# Mutating a minibinder against a bacterial DUF503 domain-containing protein

Target sequence: MHAAALRVELRIPEARSLKAKRRVLQSVVSELRNRMSLSVAEIDHHDEWQRSTVGVAIVAGGNADLEKRIAAVRRMLSERVDLELLEIVLSHLEDPE

Starting binder sequence: SNEEEREKMRKILQRNLKIFLETKEVLEKQKARAGGEQEKHFEEALKIVKLSIAETREALKKV

In silico complex, binder last:
Amino acid sequence: MHAAALRVELRIPEARSLKAKRRVLQSVVSELRNRMSLSVAEIDHHDEWQRSTVGVAIVAGGNADLEKRIAAVRRMLSERVDLELLEIVLSHLEDPE
Amino acid sequence: SNEEEREKMRKILQRNLKIFLETKEVLEKQKARAGGEQEKHFEEALKIVKLSIAETREALKKV
Repeated sequence: MHAAALRVELRIPEARSLKAKRRVLQSVVSELRNRMSLSVAEIDHHDEWQRSTVGVAIVAGGNADLEKRIAAVRRMLSERVDLELLEIVLSHLEDPE
Repeated sequence: SNEEEREKMRKILQRNLKIFLETKEVLEKQKARAGGEQEKHFEEALKIVKLSIAETREALKKV
């Protein structure tokens, strides 16, 4: 069993209110959670209009599947036009035997 | 129809909730066997999963 945690650092350059930010973020979270079935939540910058840190936790049966899911997250975020992907900080979680 | 779409969303949310609960169990078991600095990384991942579970349950109340 393989696991990873992603810290995803985002800008939402067109957001001019928390409501506008939440609309974009809810769409991102819905795609990750509902379409990709990944554990996801905003974990920092909750009160900033144009900034968010989104956490993603992924568990997979094999390393190849884990890497495929990580790549899919990166691709989906990179394709969006309503946000700017600043950084993804990846932590591989050791599976203690 | 709107009712059909609500039922599709409900099924998605229920499936995801099961997946997230299973993910939580896996991470809790791995955390229990981990030590030192790795324990903190598992705790961060568990926080994300627990938030996802809570938000999925709230969404189910609205469907």

Every structure and binding outcome here is computed, and none comes from a measurement.

## Contacts along the two binder helices

Is binding diminished when binder asparagine 16 changes to tyrosine? Yes, it is predicted to be diminished. In the starting design, Asn16 on the first helix hydrogen bonds to target Ser37 and to the backbone of target Arg33. The variant has no reliable modelled position on the target, but a large aromatic ring probably cannot reproduce these short polar links. The start remains the working design.

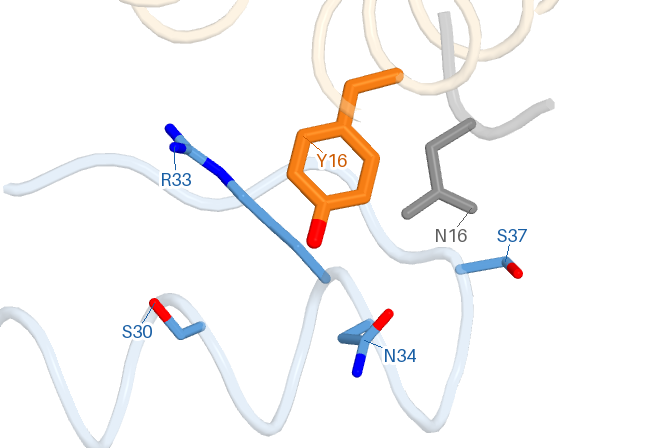
Asparagine 16 to tyrosine near target Arg33, Asn34 and Ser37, with the old side chain in gray, the new one in orange and target residues in blue. In every panel, a dashed line is a polar contact in that particular model; a bond that most other predictions lack is treated as absent in the text.

Does changing isoleucine 48 to leucine reduce the binder's affinity? Yes, predicted affinity decreases. Ile48, on the second helix, lies against the target's strands at Ser39, Val40, Gly55, Val56 and Ala57. Leucine's placement is uncertain, but since it matches isoleucine in size and is similarly hydrophobic, the loss suggests that this patch is sensitive to shape.

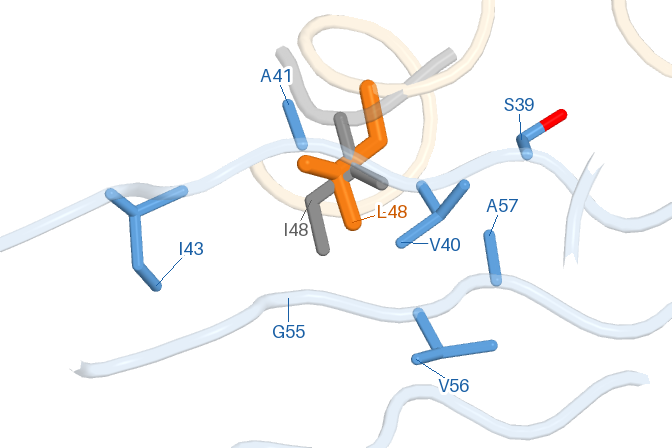
Isoleucine 48 to leucine, with target Ser39, Val40, Gly55, Val56 and Ala57.

If we change valine 49 to tyrosine, does the binder hold onto the target any differently? Yes, it is predicted to lose much of its hold. Val49 on the second helix rests against target Ser39. No dependable arrangement emerges with tyrosine, which may be too bulky to sit so close to the strands.

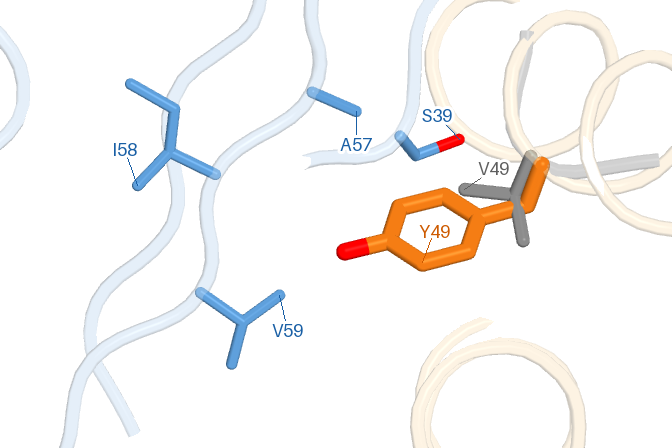
Valine 49 to tyrosine, with target Ser39, Ala57 and Val59.

Does changing binder isoleucine 12 to tyrosine compromise binding relative to the working design? Yes, in the prediction it does. Ile12 on the first helix touches Asn34 on a target helix. Tyrosine's contacts cannot be assigned with confidence, though a compact aliphatic group may fit here more easily than a long ring.

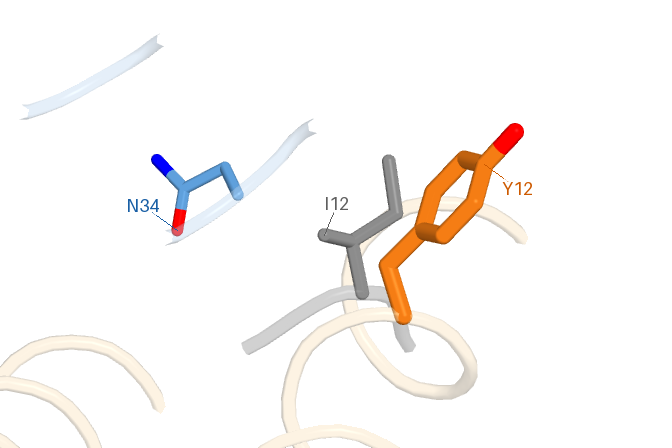
Isoleucine 12 to tyrosine beside target Asn34.

## The second helix beside target Arg33 and Val40

Would changing binder serine 52 to threonine make binding weaker or stronger? Much stronger, according to the prediction. Ser52 touches target Ser39 and hydrogen bonds to target Arg33 and the Val40 backbone. Thr52 keeps the Ser39 contact and the backbone bond, and packs against Arg33 in place of hydrogen bonding to it. Its extra methyl group probably fills a small space while the hydroxyl still serves the strand. Thr52 joins the working design.

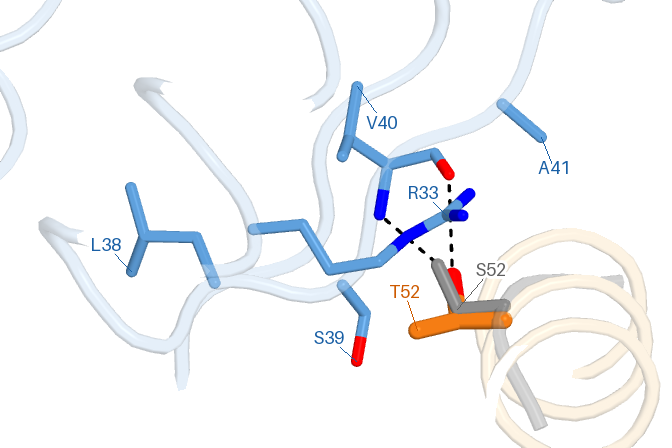
Serine 52 to threonine, with target Arg33, Ser39 and Val40.

Does changing threonine 52 to tyrosine render the binder less effective? Yes, it is predicted to be far less effective, and its placement becomes unreliable. Tyrosine also has a hydroxyl, but carries it at the far end of a ring, probably too distant to replace threonine's bond to the target Val40 backbone.

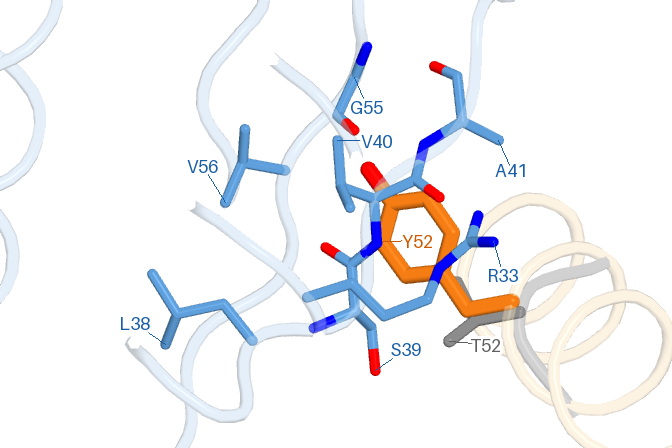
Threonine 52 to tyrosine, overlaid on the earlier design's pose, with target Arg33, Ser39 and Val40.

Is binding diminished when binder glutamate 55 changes to leucine? Yes, computed binding is greatly diminished. Glu55 lies against target Arg33 and forms a salt bridge with it. The variant's contacts are unresolved, but leucine cannot offer the arginine a negative charge, which is a likely reason for the loss.

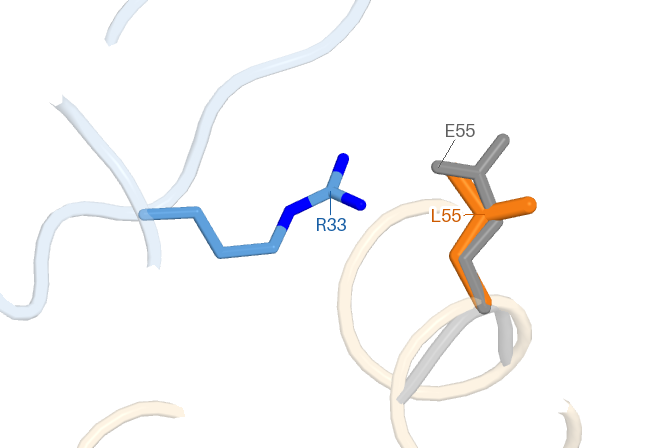
Glutamate 55 to leucine, overlaid on the earlier pose, beside target Arg33.

## The middle of the first helix

Does changing asparagine 16 to threonine reduce the binder's affinity? Yes, modelled affinity falls sharply, and no clear binding arrangement remains. Threonine is polar, but it is shorter than asparagine and branches near the backbone. It may not reach the partners Asn16 uses here, target Ser37 and the Arg33 backbone.

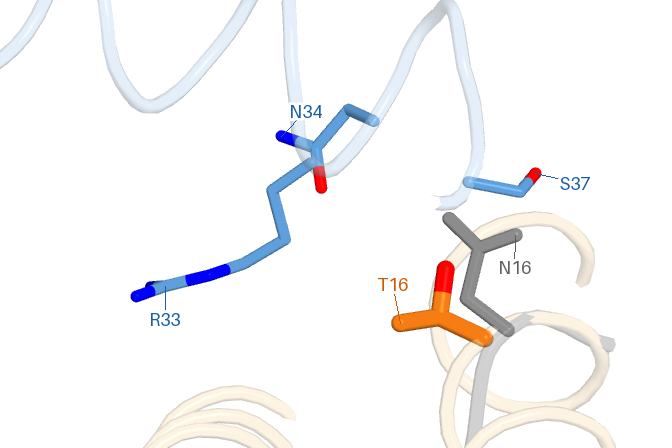
Asparagine 16 to threonine, overlaid on the earlier pose, with target Arg33, Asn34 and Ser37.

If we change phenylalanine 20 to methionine, does the binder hold on any differently? Yes, its predicted hold is much weaker. Phe20 spans target Arg33, Ser37 and Leu38, whereas Met20 reaches only Arg33. Binder Asn16 also stops packing against Ser37, although it and Ile12 gain contacts with target Asn34. A flexible chain apparently covers this surface less well than a broad, flat ring.

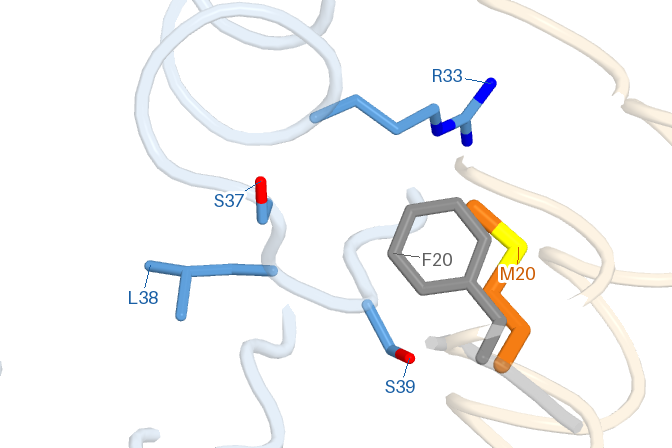
Phenylalanine 20 to methionine, with target Arg33, Ser37, Leu38 and Ser39.

Does changing binder threonine 23 to leucine compromise binding? Yes, it is predicted to compromise it severely. Thr23 sits against target Val59, while the leucine variant cannot be placed reliably. A hydrophobic neighbour might seem to invite leucine, but there may be room only for a smaller side chain.

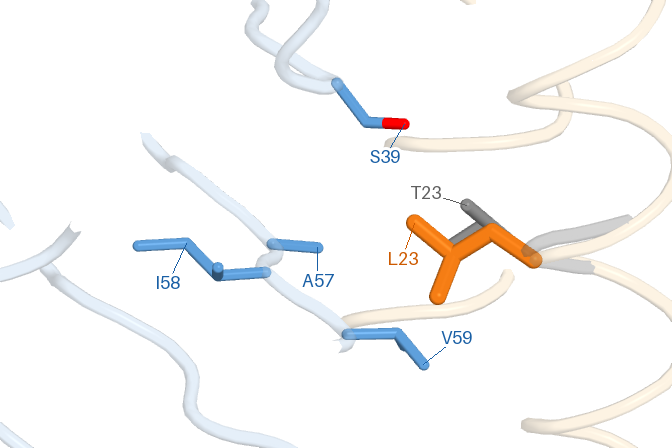
Threonine 23 to leucine, overlaid on the earlier pose, with target Ser39, Ala57 and Val59.

Would changing binder asparagine 16 to arginine make binding weaker or stronger? Much weaker, the prediction says. Arg16 touches and hydrogen bonds to target Asn34, giving up the links to Arg33 and Ser37. Binder Phe20 loses target Ser37 and Leu38, and binder Thr23 loses target Val59. The long side chain seems to unsettle the first helix, outweighing new contacts from binder His41 to target Ser91 and from binder Ile48 to target Ala57.

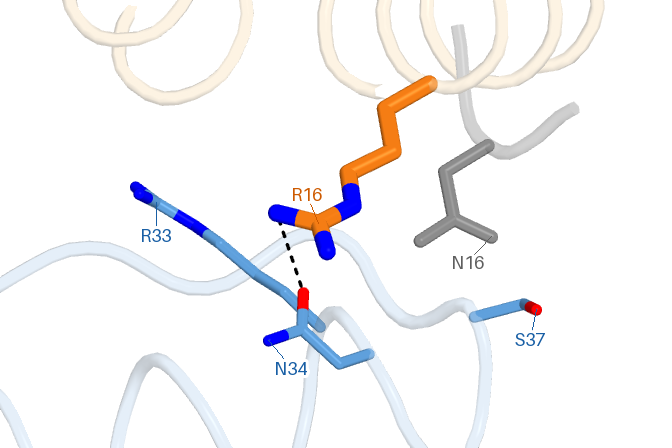
Asparagine 16 to arginine, with target Arg33, Asn34 and Ser37.

Does changing asparagine 16 to alanine render the binder less effective? Yes, it is expected to be far less effective. Alanine's side chain cannot make the hydrogen bonds of Asn16, and the variant finds no convincing fit. With both larger and smaller replacements faring worse, this position appears to favor a polar group of asparagine's reach.

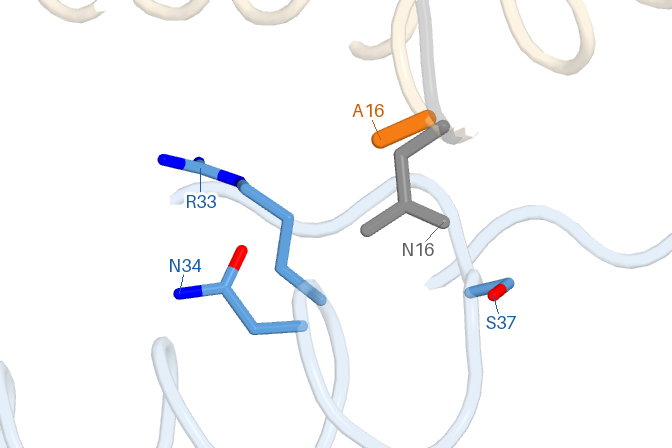
Asparagine 16 to alanine, overlaid on the earlier pose, with target Arg33, Asn34 and Ser37.

## Packing against the target's strands and adjoining helix

Is binding diminished when binder alanine 45 changes to tyrosine? Yes, predicted binding is greatly diminished. Ala45 on the second helix only grazes target Ala57 and Leu93, and the tyrosine variant's position is uncertain. Light contact need not mean spare room, since alanine's small size may be what lets the helix lie close.

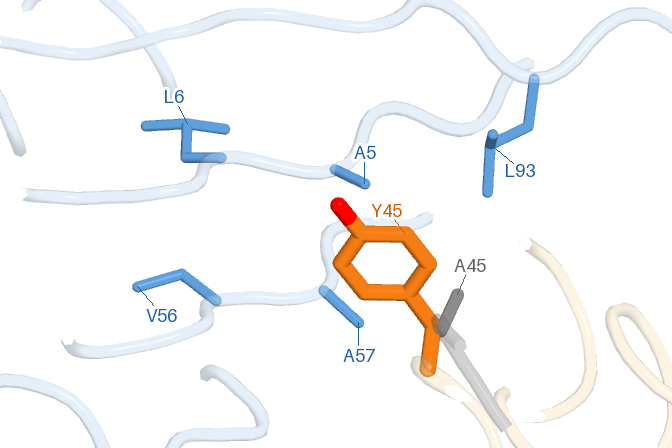
Alanine 45 to tyrosine, with target Ala5, Ala57 and Leu93.

Does changing threonine 56 to phenylalanine reduce the binder's affinity? Yes, computed affinity drops steeply. Thr56 on the second helix makes only glancing contact with target Arg33, and phenylalanine yields no trustworthy arrangement. The contacts do not explain a loss this large.

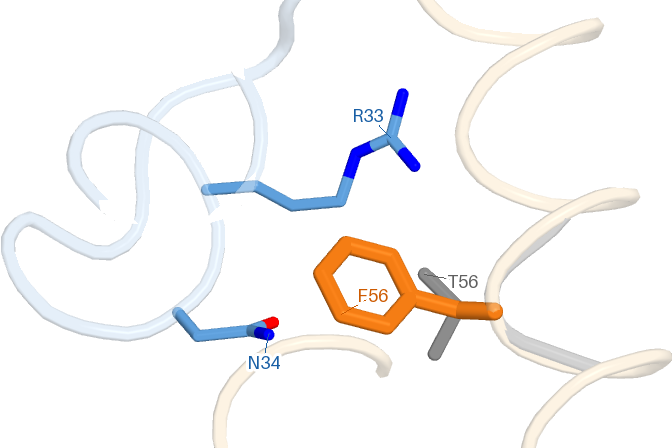
Threonine 56 to phenylalanine, overlaid on the earlier pose, with target Arg33 and Asn34.

If we change phenylalanine 20 to leucine, does the binder hold on any differently? Yes, it loses much of its modelled hold and has no well-defined position. Like methionine, leucine is hydrophobic but lacks the ring that spreads over target Arg33, Ser37 and Leu38. Hydrophobicity alone seems insufficient here.

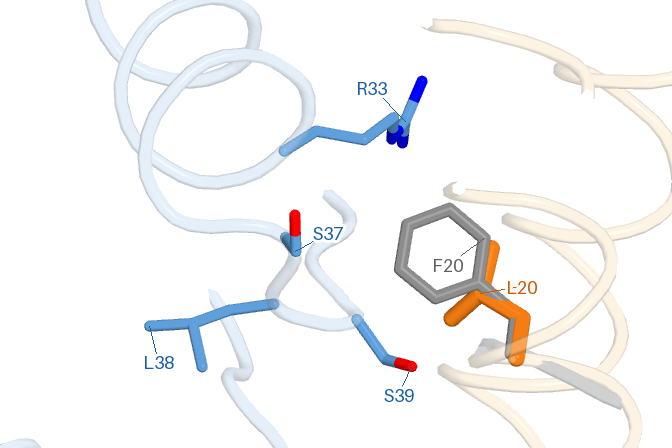
Phenylalanine 20 to leucine, overlaid on the earlier pose, with target Arg33, Ser37 and Leu38.

Does changing binder isoleucine 48 to arginine compromise binding relative to the working design? Yes, the predicted loss is large. Ile48 fits against target Ser39, Val40, Gly55 and Val56. Arginine's contacts are unknown, but it would bring a long, charged chain to a mostly nonpolar patch where even leucine fares worse.

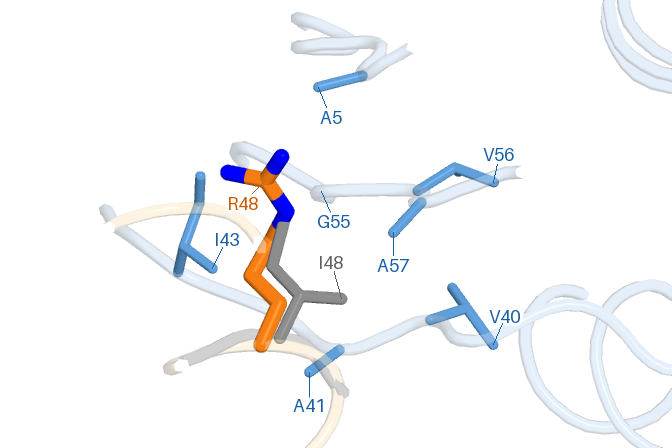
Isoleucine 48 to arginine, overlaid on the earlier pose, with target Val40, Gly55, Val56 and Ala57.

## Around the ends of the target chain

Would changing binder glutamine 30 to methionine make binding weaker or stronger? Stronger, according to the prediction. Gln30 on the first helix hydrogen bonds to the backbone of target Met1. Met30 trades that bond for packing against target Met1, Ala3 and Asp95, a partly nonpolar patch that plausibly suits a flexible hydrophobic chain.

Other contacts shift too. Binder Asn16 leaves target Ser37 and hydrogen bonds to Asn34, while binder Ile12 and Ile19 pick up target Asn34 and Ser37, respectively. Asparagine's bond to Ser37 therefore appears dispensable. Met30 joins Thr52 in the working design.

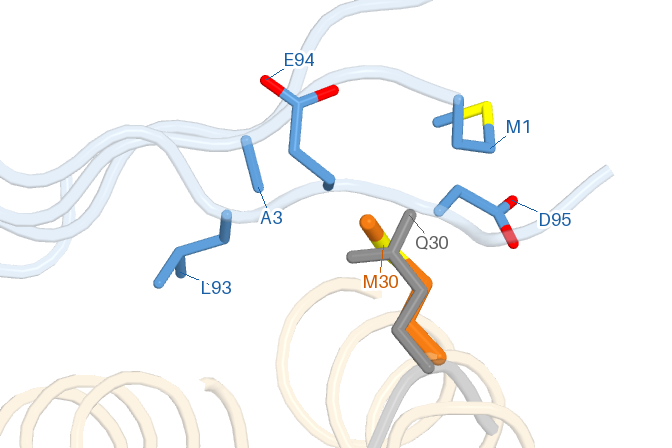
Glutamine 30 to methionine, with target Met1, Ala3, Leu93 and Asp95.

Does changing glutamate 37 to arginine render the binder less effective? No, it is predicted to be more effective. Glu37, in the loop between the helices, has no consistent target contact, and Arg37 merely brushes target Pro96. Nearby, binder Met30 exchanges target Met1 for Leu93, the binder's own Arg33 meets target Glu97, and binder Gln38 gains a hydrogen bond to the target His92 backbone. The benefit may come from reversing a charge near the target's acidic tail, which carries Glu94, Asp95 and Glu97. Arg37 is carried forward.

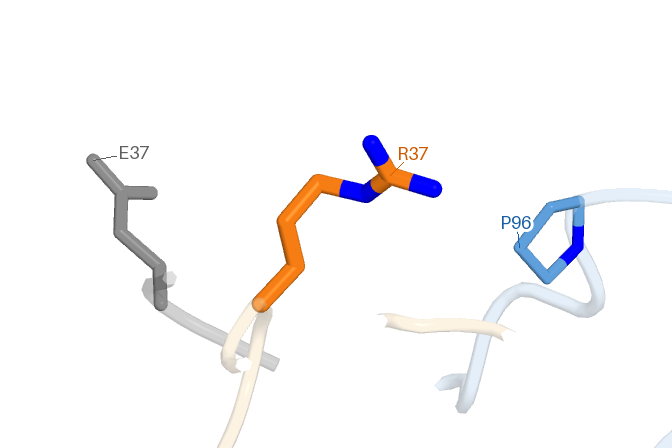
Glutamate 37 to arginine beside target Pro96, with the old binder overlaid on the new pose.

## The target strand at Val40

Is binding diminished when binder threonine 52 changes to phenylalanine? Yes, modelled binding is greatly diminished. Thr52 nestles against target Arg33 and Ser39 and hydrogen bonds to the Val40 backbone. Phenylalanine has no hydroxyl for that bond, and the variant cannot be positioned with confidence. As with tyrosine, the ring is probably too large, and the working design keeps threonine.

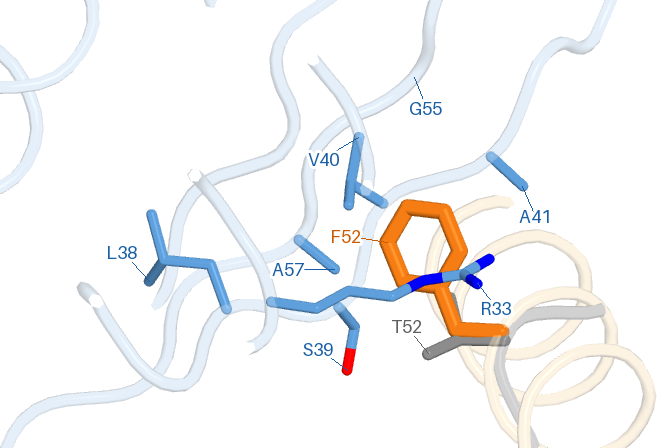
Threonine 52 to phenylalanine, overlaid on the earlier pose, with target Arg33, Ser39 and Val40.

## The whole interface

The best design overall combines three mutations: serine 52 to threonine, glutamine 30 to methionine and glutamate 37 to arginine. It is predicted to bind far better than the start, and its interface is modelled with confidence.

Final binder sequence: SNEEEREKMRKILQRNLKIFLETKEVLEKMKARAGGRQEKHFEEALKIVKLTIAETREALKKV

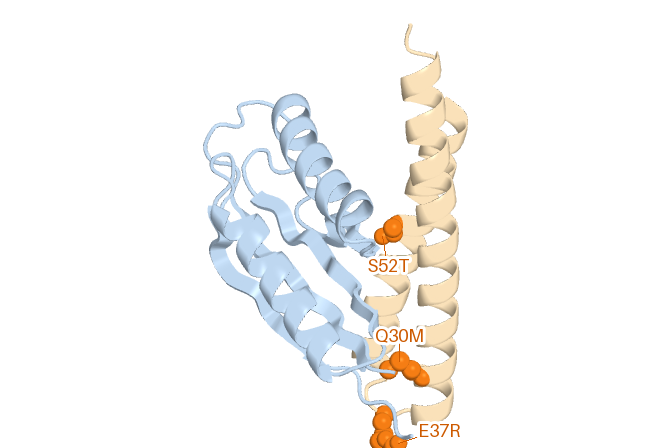
The final complex, with the target in pale blue, the binder in pale orange and the side chains that differ from the start as orange spheres.

On the binder's second helix, the predictions favor a close fit to the target's strands: isoleucine at 48, compact residues at 45 and 49, and threonine at 52 to combine packing with a hydrogen bond to the target Val40 backbone. Glutamate at 55 supplies a charged partner for target Arg33.

On the first helix, they favor isoleucine at 12, asparagine at 16 for hydrogen bonding near the end of the target helix, phenylalanine at 20 for broad coverage, and threonine at 23 against target Val59. Near the target's chain ends, they favor methionine at binder position 30 and arginine over glutamate at 37.

The main thing to avoid is added bulk along the contact face, since every aromatic ring introduced, at binder positions 12, 16, 45, 49, 52 and 56, lowers predicted binding. The predictions also argue against giving up the amide at 16, the ring at 20 or the charge at 55, and against assuming that a similar hydrophobic residue can stand in for Ile48.